# Reading the interface between a minibinder and an OsmC-like protein

The target is an OsmC-like protein from Bacillota, possibly a single domain of it: MNNIIKNKIVKTSISLEEYIPFKVLIDRKNEPVKYLSYSKDKTSLLEIAVGITSCFISRITLLLSKEYDINNDRLNIDGYEIGDLIINDELKSSCSYFKTHLYEDGIKIVILEEKVFKYIKMDRLYVGLSELNNIVEICLCQLTPDEVKHIKNELDHQ

The starting binder is a helical miniprotein of 91 residues: MSKYWPLYDEAENLEGYDPEGVKRIMGSIDYPEESLKNDSKEDLEVAIKILERLLKMAEEEGKIILTKREIRVIRKSIEKLKKILKEKEKQ

Predicted starting complex, target first:
């Protein structure tokens, strides 16, 4: 079961380089990582890097999502806790079921078809958790028009 | 020992046209300069070696196929890594 650390301010940055739709870099001490990987038939690839020692999320990378939808609305997250997340679940690859939703000012990656019980906010990154603290979705919010345009361009060049 | 050595093996195992494999390698190496400044000289050197290996496998050995875009982003990443490595050698 993943554990929540409440009231911790966690700094993140969003890296928008050519070729990769986005990376979220979380300010952590350097350490080796293991990956939660979500992929399907060379059409989708999402990686969540987790520190081997700390069990904190270090990075989240959307590498490939050939299918995505566009929502002509803003991505609003009502109700969140400022904090951090310790990953205690098994680190394994799985057949991906994630869906990518692009918004006017954000992007949402839905990993599980479950109800989100709470969101953990780390800067512009919101991690949606189930009642059992399983990761349900990853959201980047309050993206600028240029940031959204970059992500869309890279998604379209896949 | 560099954190990047497992990626060298991953690169060596690529065959033919494998954009998912190339994306995994590039996703693990190609970071903003601010982040790369935290890597050791050894890490930067191994990262460069991996990317140069991909180019050699495509351009000289015919073992893999890279698109023009992939070649361009790989070369651009190598230039970035070499720049940071050179800056570290001055410190």
């Amino acid at each position: 079961m993943n554990n929540i650390i409440k009231n911790k301010i966690v700094k993140t940055s969003i890296s928008l380089e050519e070729y990769i739709p986005f990376k979220v870099l979380i300010d952590r001490k350097n350490e080796p990582v293991k990956y939660l990987s979500y992929s399907k038939d060379k059409t989708s690839l999402l990686e969540i890097a987790v520190g081997i020692t700390s069990c904190f999320i270090s990075r989240i990378t959307l590498l490939l999502s050939k299918e995505y939808d566009i929502n002509n609305d803003r991505l609003n997250i009502d109700g969140y806790e400022i904090g951090d997340l310790i990953i205690n679940d098994e680190l394994k690859s799985s057949c991906s079921y994630f869906k990518t939703h692009l918004y006017e000012d954000g992007i949402k990656i839905v990993i599980l078809e479950e109800k989100v019980f709470k969101y953990i906010k780390m800067d512009r990154l919101y991690v949606g958790l189930s009642e059992l603290n399983n990761i349900v979705e990853i959201c980047l919010c309050q993206l600028t028009p240029d940031e959204v345009k970059h992500i869309k361009n890279e998604l379209d060049h896949q | 020992m560099s954190k990047y050595w497992p990626l060298y093996d991953e690169a060596e195992n690529l065959e033919g046209y494998d954009p998912e494999g190339v994306k995994r390698i590039m996703g693990s190496i190609d970071y903003p300069e601010e982040s790369l400044k935290n890597d050791s000289k050894e890490d930067l050197e191994v990262a460069i070696k991996i990317l140069e290996r991909l180019l050699k496998m495509a351009e000289e050995e015919g073992k893999i196929i890279l698109t023009k875009r992939e070649i361009r982003v790989i070369r651009k990443s190598i230039e970035k890594l070499k720049k940071i490595l050179k800056e570290k050698e001055k410190q």

The site spans a target loop running from Glu17 to Pro21, neighbouring strands that carry Lys23, Leu25, Leu45, Glu47, Arg59, Leu63 and Leu64, and a helix bearing Glu154 and His157. The binder's second helix lies against the loop and strands, the loop following that helix reaches target Leu25, and its fifth helix faces target Glu17, Glu18 and Tyr19.

All structures and binding outcomes here are computed, not measured. Each variant makes one swap in the incumbent, the best design so far, and is compared with it.

## 1. Asn38 to Asp

Binder Asn38, in the third helix, only grazes target Asn30. With Asp in its place, the binder plausibly binds about as well as before, and the incumbent stays.

Asp38 makes the same glancing contact. The position seems too peripheral for a new negative charge to matter.

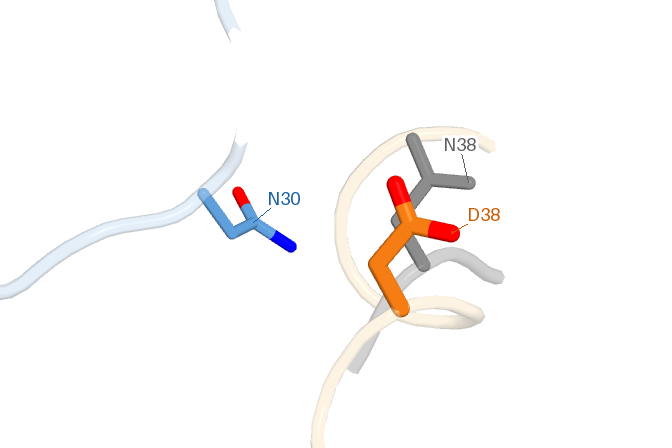
Binder Asn38 to Asp beside target Asn30, with the old side chain in gray, the new one in orange and target residues in blue. In every panel, a dashed line is a polar contact in that particular model; the text follows the consensus of the predictions, so the two can differ.

## 2. Glu70 to Ala

Binder Glu70, in the fifth helix, rests against target Tyr19 and forms a hydrogen bond with it. The predicted effect of Ala on binding is unfavorable, and Glu is retained.

Ala70 still touches the tyrosine, but a methyl group cannot form a hydrogen bond. Losing that polar partnership probably contributes to the decline.

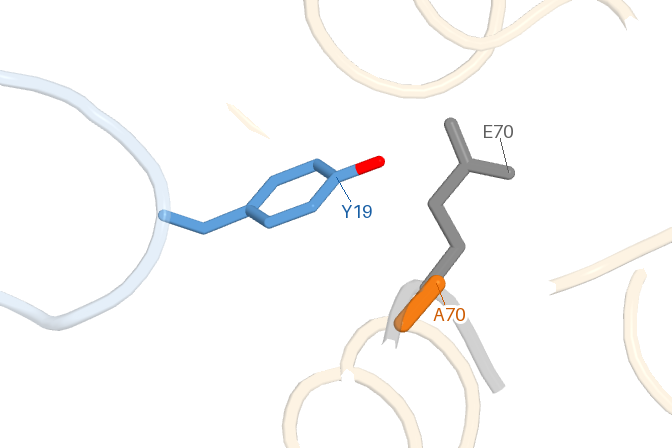
Binder Glu70 to Ala, with target Tyr19.

## 3. Pro19 to Ile

Binder Pro19, in the second helix, has only a faint contact with target Tyr19. Carrying Ile here, the binder forms a stronger predicted interaction with the target and becomes the incumbent.

Ile19 settles against target Leu64, which binder Lys23 no longer contacts, while binder Pro32 loses its contact with target Leu25. A branched hydrocarbon suits an exposed leucine, and this nonpolar pairing probably outweighs those losses.

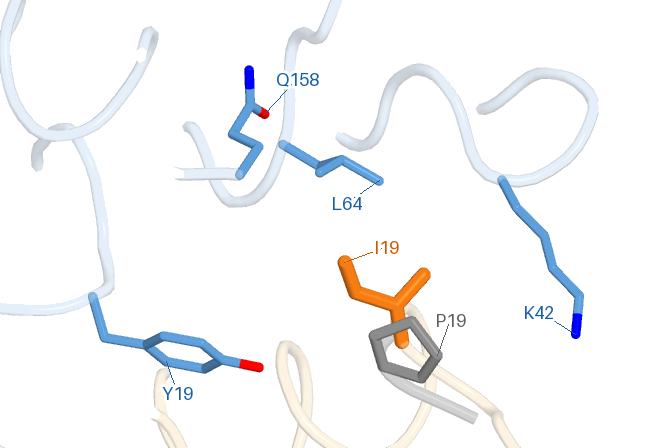
Binder Pro19 to Ile, with target Tyr19, Lys42, Leu64 and Gln158.

## 4. Gly27 to Ser

Binder Gly27, in the second helix, forms a hydrogen bond to target Lys23 through its backbone. Modelling with Ser shows essentially unaltered binding, so the incumbent stands.

Ser27 preserves that bond and adds contact with target Leu63. There is evidently room for a small side chain, though a polar one may gain little from meeting a leucine.

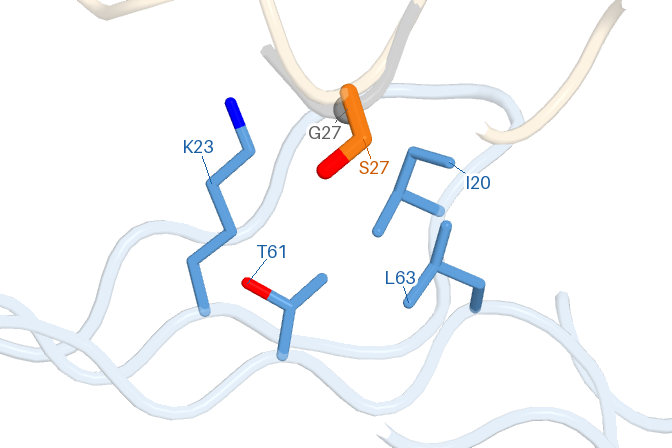
Binder Gly27 to Ser, with target Ile20, Lys23, Thr61 and Leu63.

## 5. Val22 to Leu

Binder Val22, also in the second helix, leans on target Tyr19. The Leu variant is predicted to bind more strongly than the incumbent and replaces it, with Ile19 carried forward.

Leu22 actually makes less contact with the tyrosine. Elsewhere, binder Arg69 comes to lie against target Glu18, and binder Glu20 leaves target Leu45. The direct contacts do not explain the gain. Leucine generally favors helices more than valine does, so a steadier or slightly repositioned helix is one possibility.

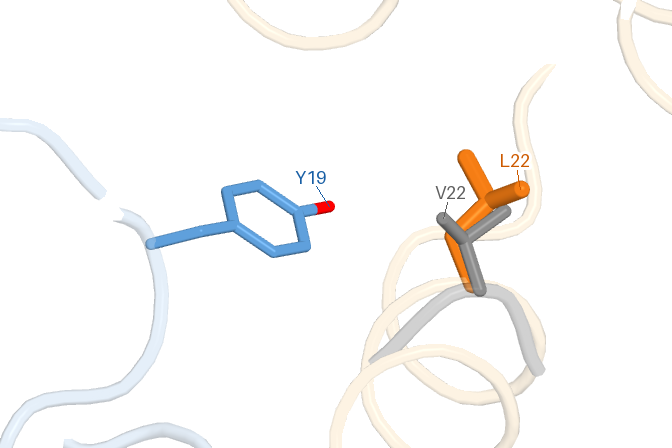
Binder Val22 to Leu, with target Tyr19.

## 6. Gly27 to Ser, alongside Leu22

The serine swap returns in the new incumbent, where binder Gly27 still makes its backbone hydrogen bond to target Lys23. For predicted binding it is likely a wash, and Gly stays.

Ser27 keeps the bond and now touches both Ile20 and Leu63 of the target. In two backgrounds, then, added contact here brings no clear benefit.

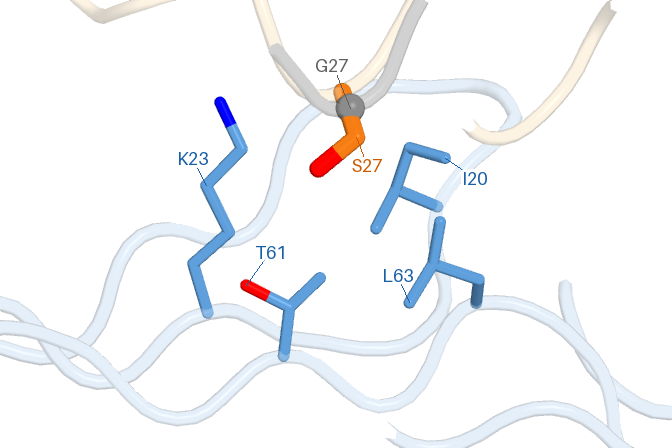
Binder Gly27 to Ser in the Leu22 background, with target Ile20, Lys23, Thr61 and Leu63.

## 7. Glu34 to Leu

Binder Glu34, in the third helix, has no consistent contact with the target. With Leu in place, the binder plausibly binds far worse, and the swap is dropped.

The variant cannot be placed on the target with confidence, and no lost contact accounts for this. Exchanging a charged side chain for a greasy one might disturb the binder's own structure, but the cause remains unknown.

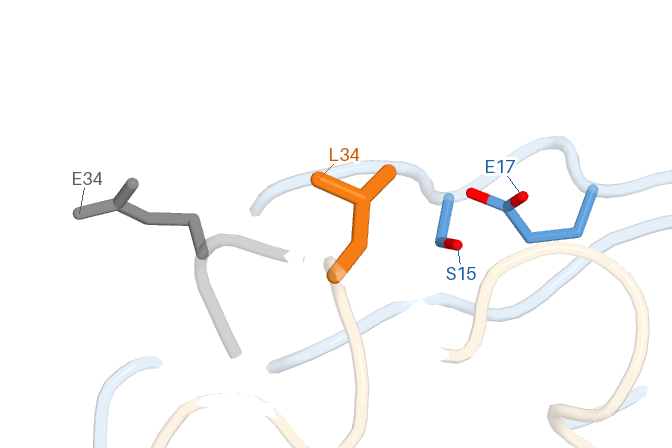
Binder Glu34 to Leu laid onto the incumbent's pose, with target Ser15 and Glu17.

## 8. Val73 to His

Binder Val73, in the fifth helix, nestles against target Glu18 and Tyr19. The computed effect of His on binding is unfavorable, so Val remains.

His73 touches the same two residues, but binder Arg69, one helical turn away, no longer lies against target Glu18. The larger, more polar ring may crowd a space that a compact hydrocarbon fills neatly.

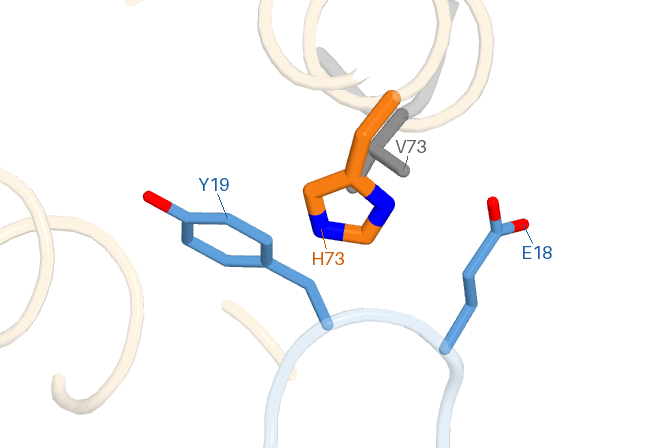
Binder Val73 to His, with target Glu18 and Tyr19.

## 9. Pro6 to Phe

Binder Pro6 sits in the first helix, without a lasting target contact. Carrying Phe, the binder forms a predicted interaction that roughly matches the incumbent's, and the swap is not kept.

Phe6 does not engage the target either. An aromatic ring presumably adds nothing when no partner is within reach.

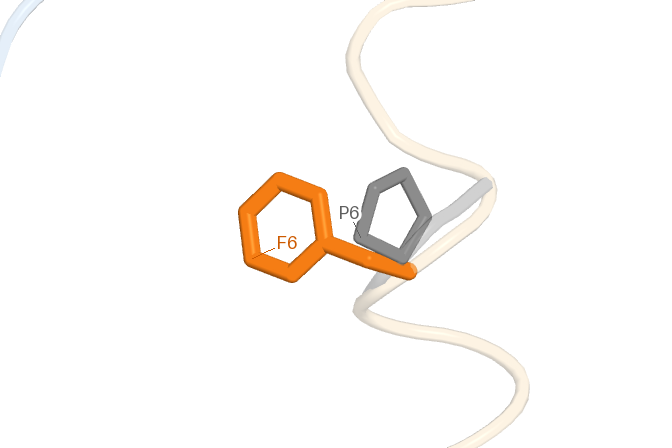
Binder Pro6 to Phe, with no target residue close enough to be drawn.

## 10. Glu70 to Asp

This swap shortens binder Glu70, the hydrogen-bonding partner of target Tyr19, by one methylene while conserving its charge. The model points to severely impaired binding, and the incumbent holds.

Asp70 still touches the tyrosine and bonds to it, but the surroundings change. Binder Arg69 shifts its packing from target Glu18 to Tyr19, and binder Lys23 loses its hydrogen bond to the backbone of target Leu63. The shorter side chain may hold on to its partner only by pulling the interface out of alignment.

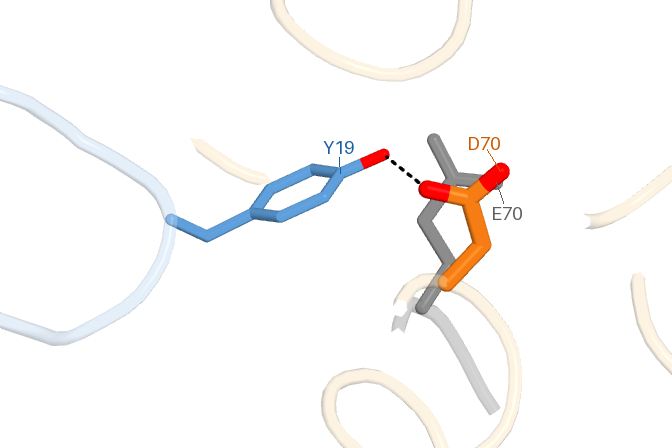
Binder Glu70 to Asp, with target Tyr19.

## 11. Arg69 to His

Binder Arg69, in the fifth helix, forms salt bridges with target Glu18 and Glu154 and lies against Glu18 and His157. The His variant is expected to bind less strongly than the incumbent and is set aside.

His69 merely brushes target Glu18, Tyr19 and Glu154. Shorter and mostly uncharged at neutral pH, histidine seems unable to link the two carboxylates as arginine does.

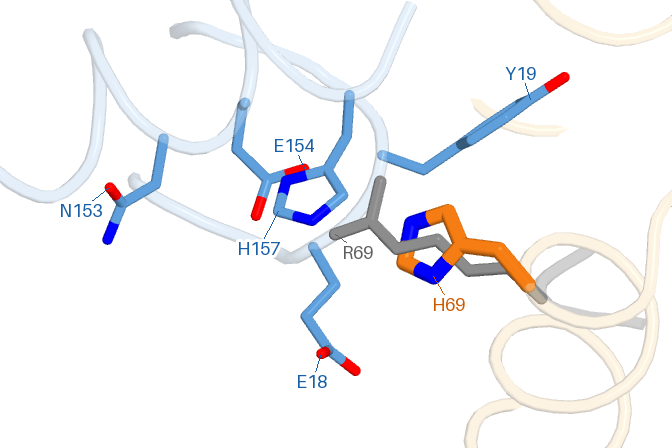
Binder Arg69 to His, with target Glu18, Tyr19, Asn153, Glu154 and His157.

## 12. Glu70 to Val

Here a branched hydrocarbon replaces binder Glu70, which both touches target Tyr19 and bonds to it. The swap is likely a major setback for predicted binding, and Glu stays.

No reliable bound arrangement emerges, so there are no new contacts to read. Valine lacks glutamate's reach, charge and hydrogen-bonding ability, and its branching close to the backbone may add an awkward fit.

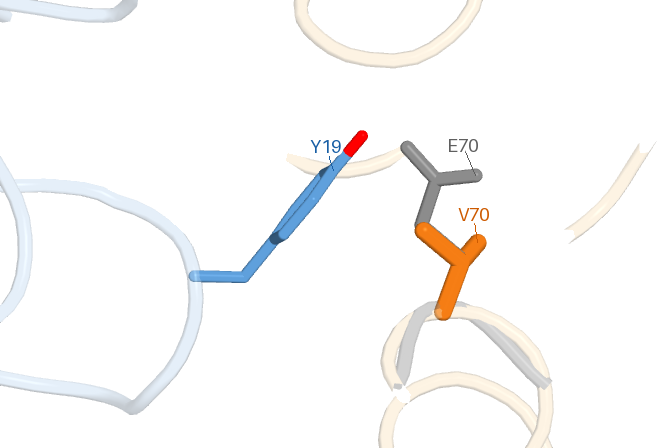
Binder Glu70 to Val laid onto the incumbent's pose, with target Tyr19.

## 13. Arg69 to Gln

Binder Arg69, which bridges target Glu18 and Glu154, gives way to a neutral amide. With Gln in place, the binder plausibly binds much more weakly, and Arg is retained.

The model finds no convincing placement for this variant. Glutamine can donate hydrogen bonds but cannot form salt bridges. Together with the histidine result, this suggests that the acidic patch calls for a long, positively charged side chain.

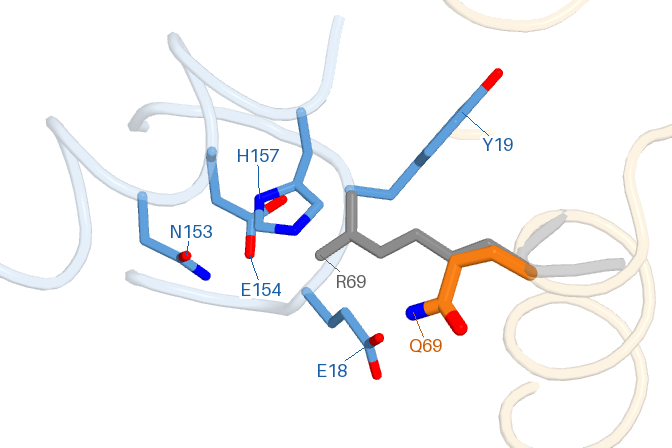
Binder Arg69 to Gln laid onto the incumbent's pose, with target Glu18, Tyr19, Asn153, Glu154 and His157.

## 14. Glu70 to Gln

This swap keeps the length of binder Glu70, beside target Tyr19, and removes its charge. The predicted effect on binding is strongly unfavorable, leaving the incumbent in place.

Gln70 retains both the contact and the hydrogen bond with the tyrosine. However, binder Ile19 parts from target Leu64, and binder Arg69 no longer packs against target Glu18 or His157. Since Ala, Asp, Val and Gln all fall short, the position appears to need glutamate's length and charge together. A hydrogen bond alone seems insufficient.

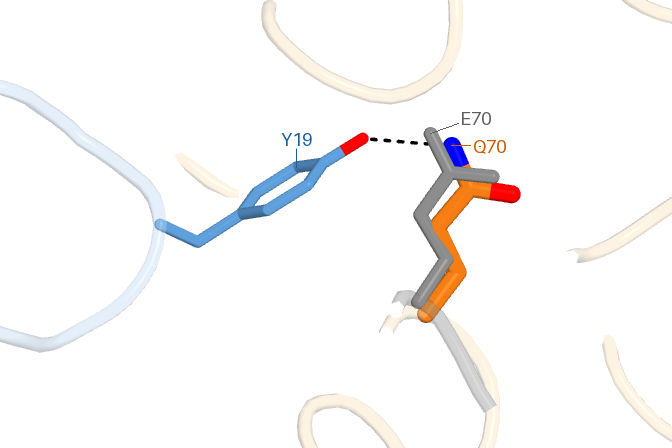
Binder Glu70 to Gln, with target Tyr19.

## 15. Pro32 to Arg

Binder Pro32, in the loop after the second helix, touches target Ser15. Carrying Arg, the binder forms a modelled interaction about equal to the incumbent's, and Pro stays.

Arg32 reaches both Ser15 and Leu25 of the target. Binder Tyr31 loses its contact with Leu25 and its hydrogen bond to target Arg59, while the backbone bond to target Lys23 passes from binder Asp30 to Ile29. The loop seems to rearrange, with gains and losses roughly cancelling.

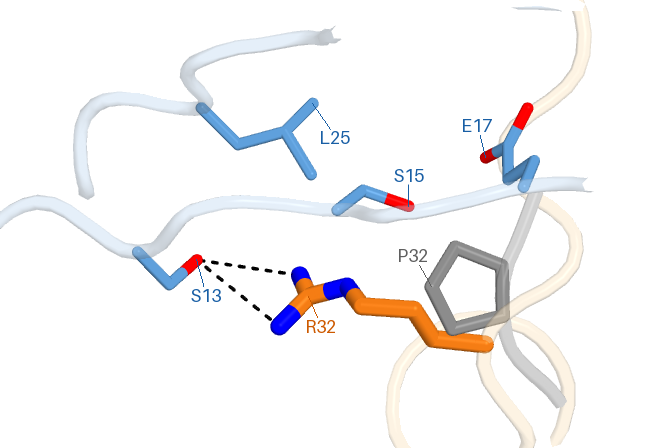
Binder Pro32 to Arg, with target Ser13, Ser15, Glu17 and Leu25.

## 16. Lys23 to Phe

The binder's own Lys23, in the second helix, lies along target Tyr19 and Leu63 and forms hydrogen bonds to the backbone of both. With Phe, the computation indicates greatly impaired binding, and the swap is discarded.

The variant has no dependable position on the target. A rigid ring cannot donate lysine's hydrogen bonds to backbone carbonyls, and it may also be too broad for the space.

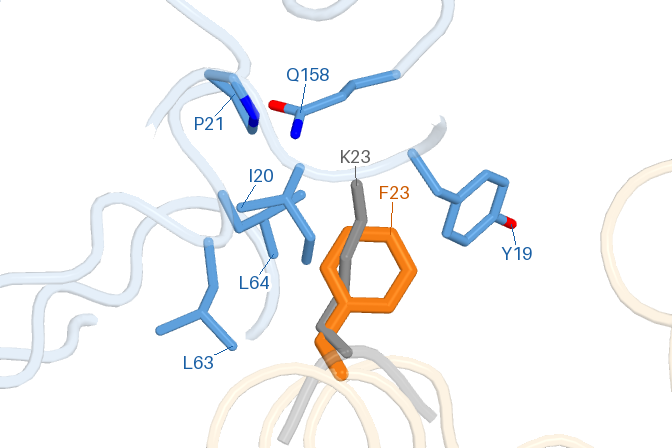
Binder Lys23 to Phe, with target Tyr19, Ile20, Pro21, Leu63, Leu64 and Gln158.

## 17. Lys23 to Met

Methionine resembles the flexible stem of binder Lys23 but lacks the ammonium tip that bonds to the backbone of target Tyr19 and Leu63. The variant is predicted to bind far less strongly than the incumbent, which is kept.

Met23 still lies against both residues, yet both hydrogen bonds vanish. Binder Arg24 gains a hydrogen bond to target Ser37, and binder Arg69 loses its packing against target Glu18. As with Phe, the missing charged donor is the likeliest cause: filling the space does not appear to replace it.

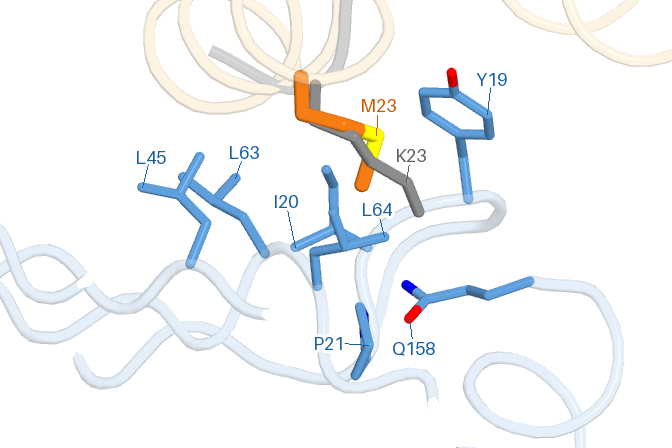
Binder Lys23 to Met, with target Tyr19, Ile20, Pro21, Leu45, Leu63, Leu64 and Gln158.

## The resulting design and what the target wants

The best design is variant 5, which carries Pro19 to Ile and Val22 to Leu: MSKYWPLYDEAENLEGYDIEGLKRIMGSIDYPEESLKNDSKEDLEVAIKILERLLKMAEEEGKIILTKREIRVIRKSIEKLKKILKEKEKQ

Its interface is modelled with confidence, and it is predicted to bind far better than the starting design.

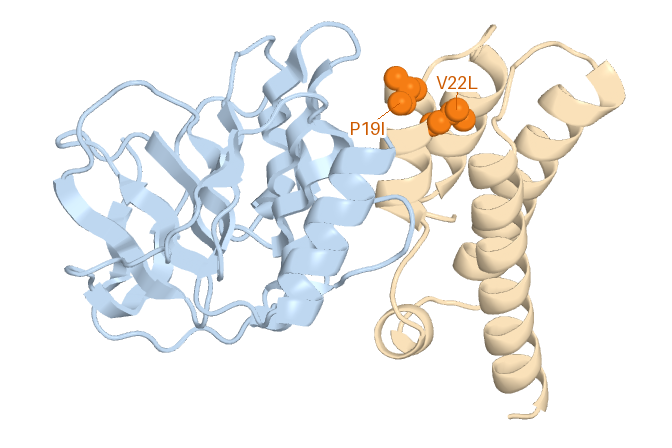
The final complex, with the target in pale blue, the binder in pale orange and the side chains that differ from the start as orange spheres.

The predictions favor three precisely matched charged residues on the binder. Lys23 supplies hydrogen bonds to the backbone of target Tyr19 and Leu63, Arg69 links target Glu18 with Glu154, and Glu70 meets target Tyr19. Every replacement tried at these positions lowers predicted binding.

Around them, the models prefer aliphatic side chains on the binder: Ile19 against target Leu64, compact Val73 against target Glu18 and Tyr19, and Leu22, whose benefit may be indirect. Further salt bridges join binder Arg24 to target Glu47, Arg72 and Lys76 to target Glu18, and Lys80 to target Glu17. Binder Met26 rests on target Tyr19, and Tyr31 on target Lys23, Leu25 and Arg59. None of these six binder positions is tested by a swap.

Binder positions 6, 27, 32 and 38 tolerate the swaps tried, without clear gain. The predictions argue against removing the charge at 23, 69 or 70, shortening Glu70, placing histidine at 73, or putting leucine at 34, even though Glu34 makes no regular contact with the target.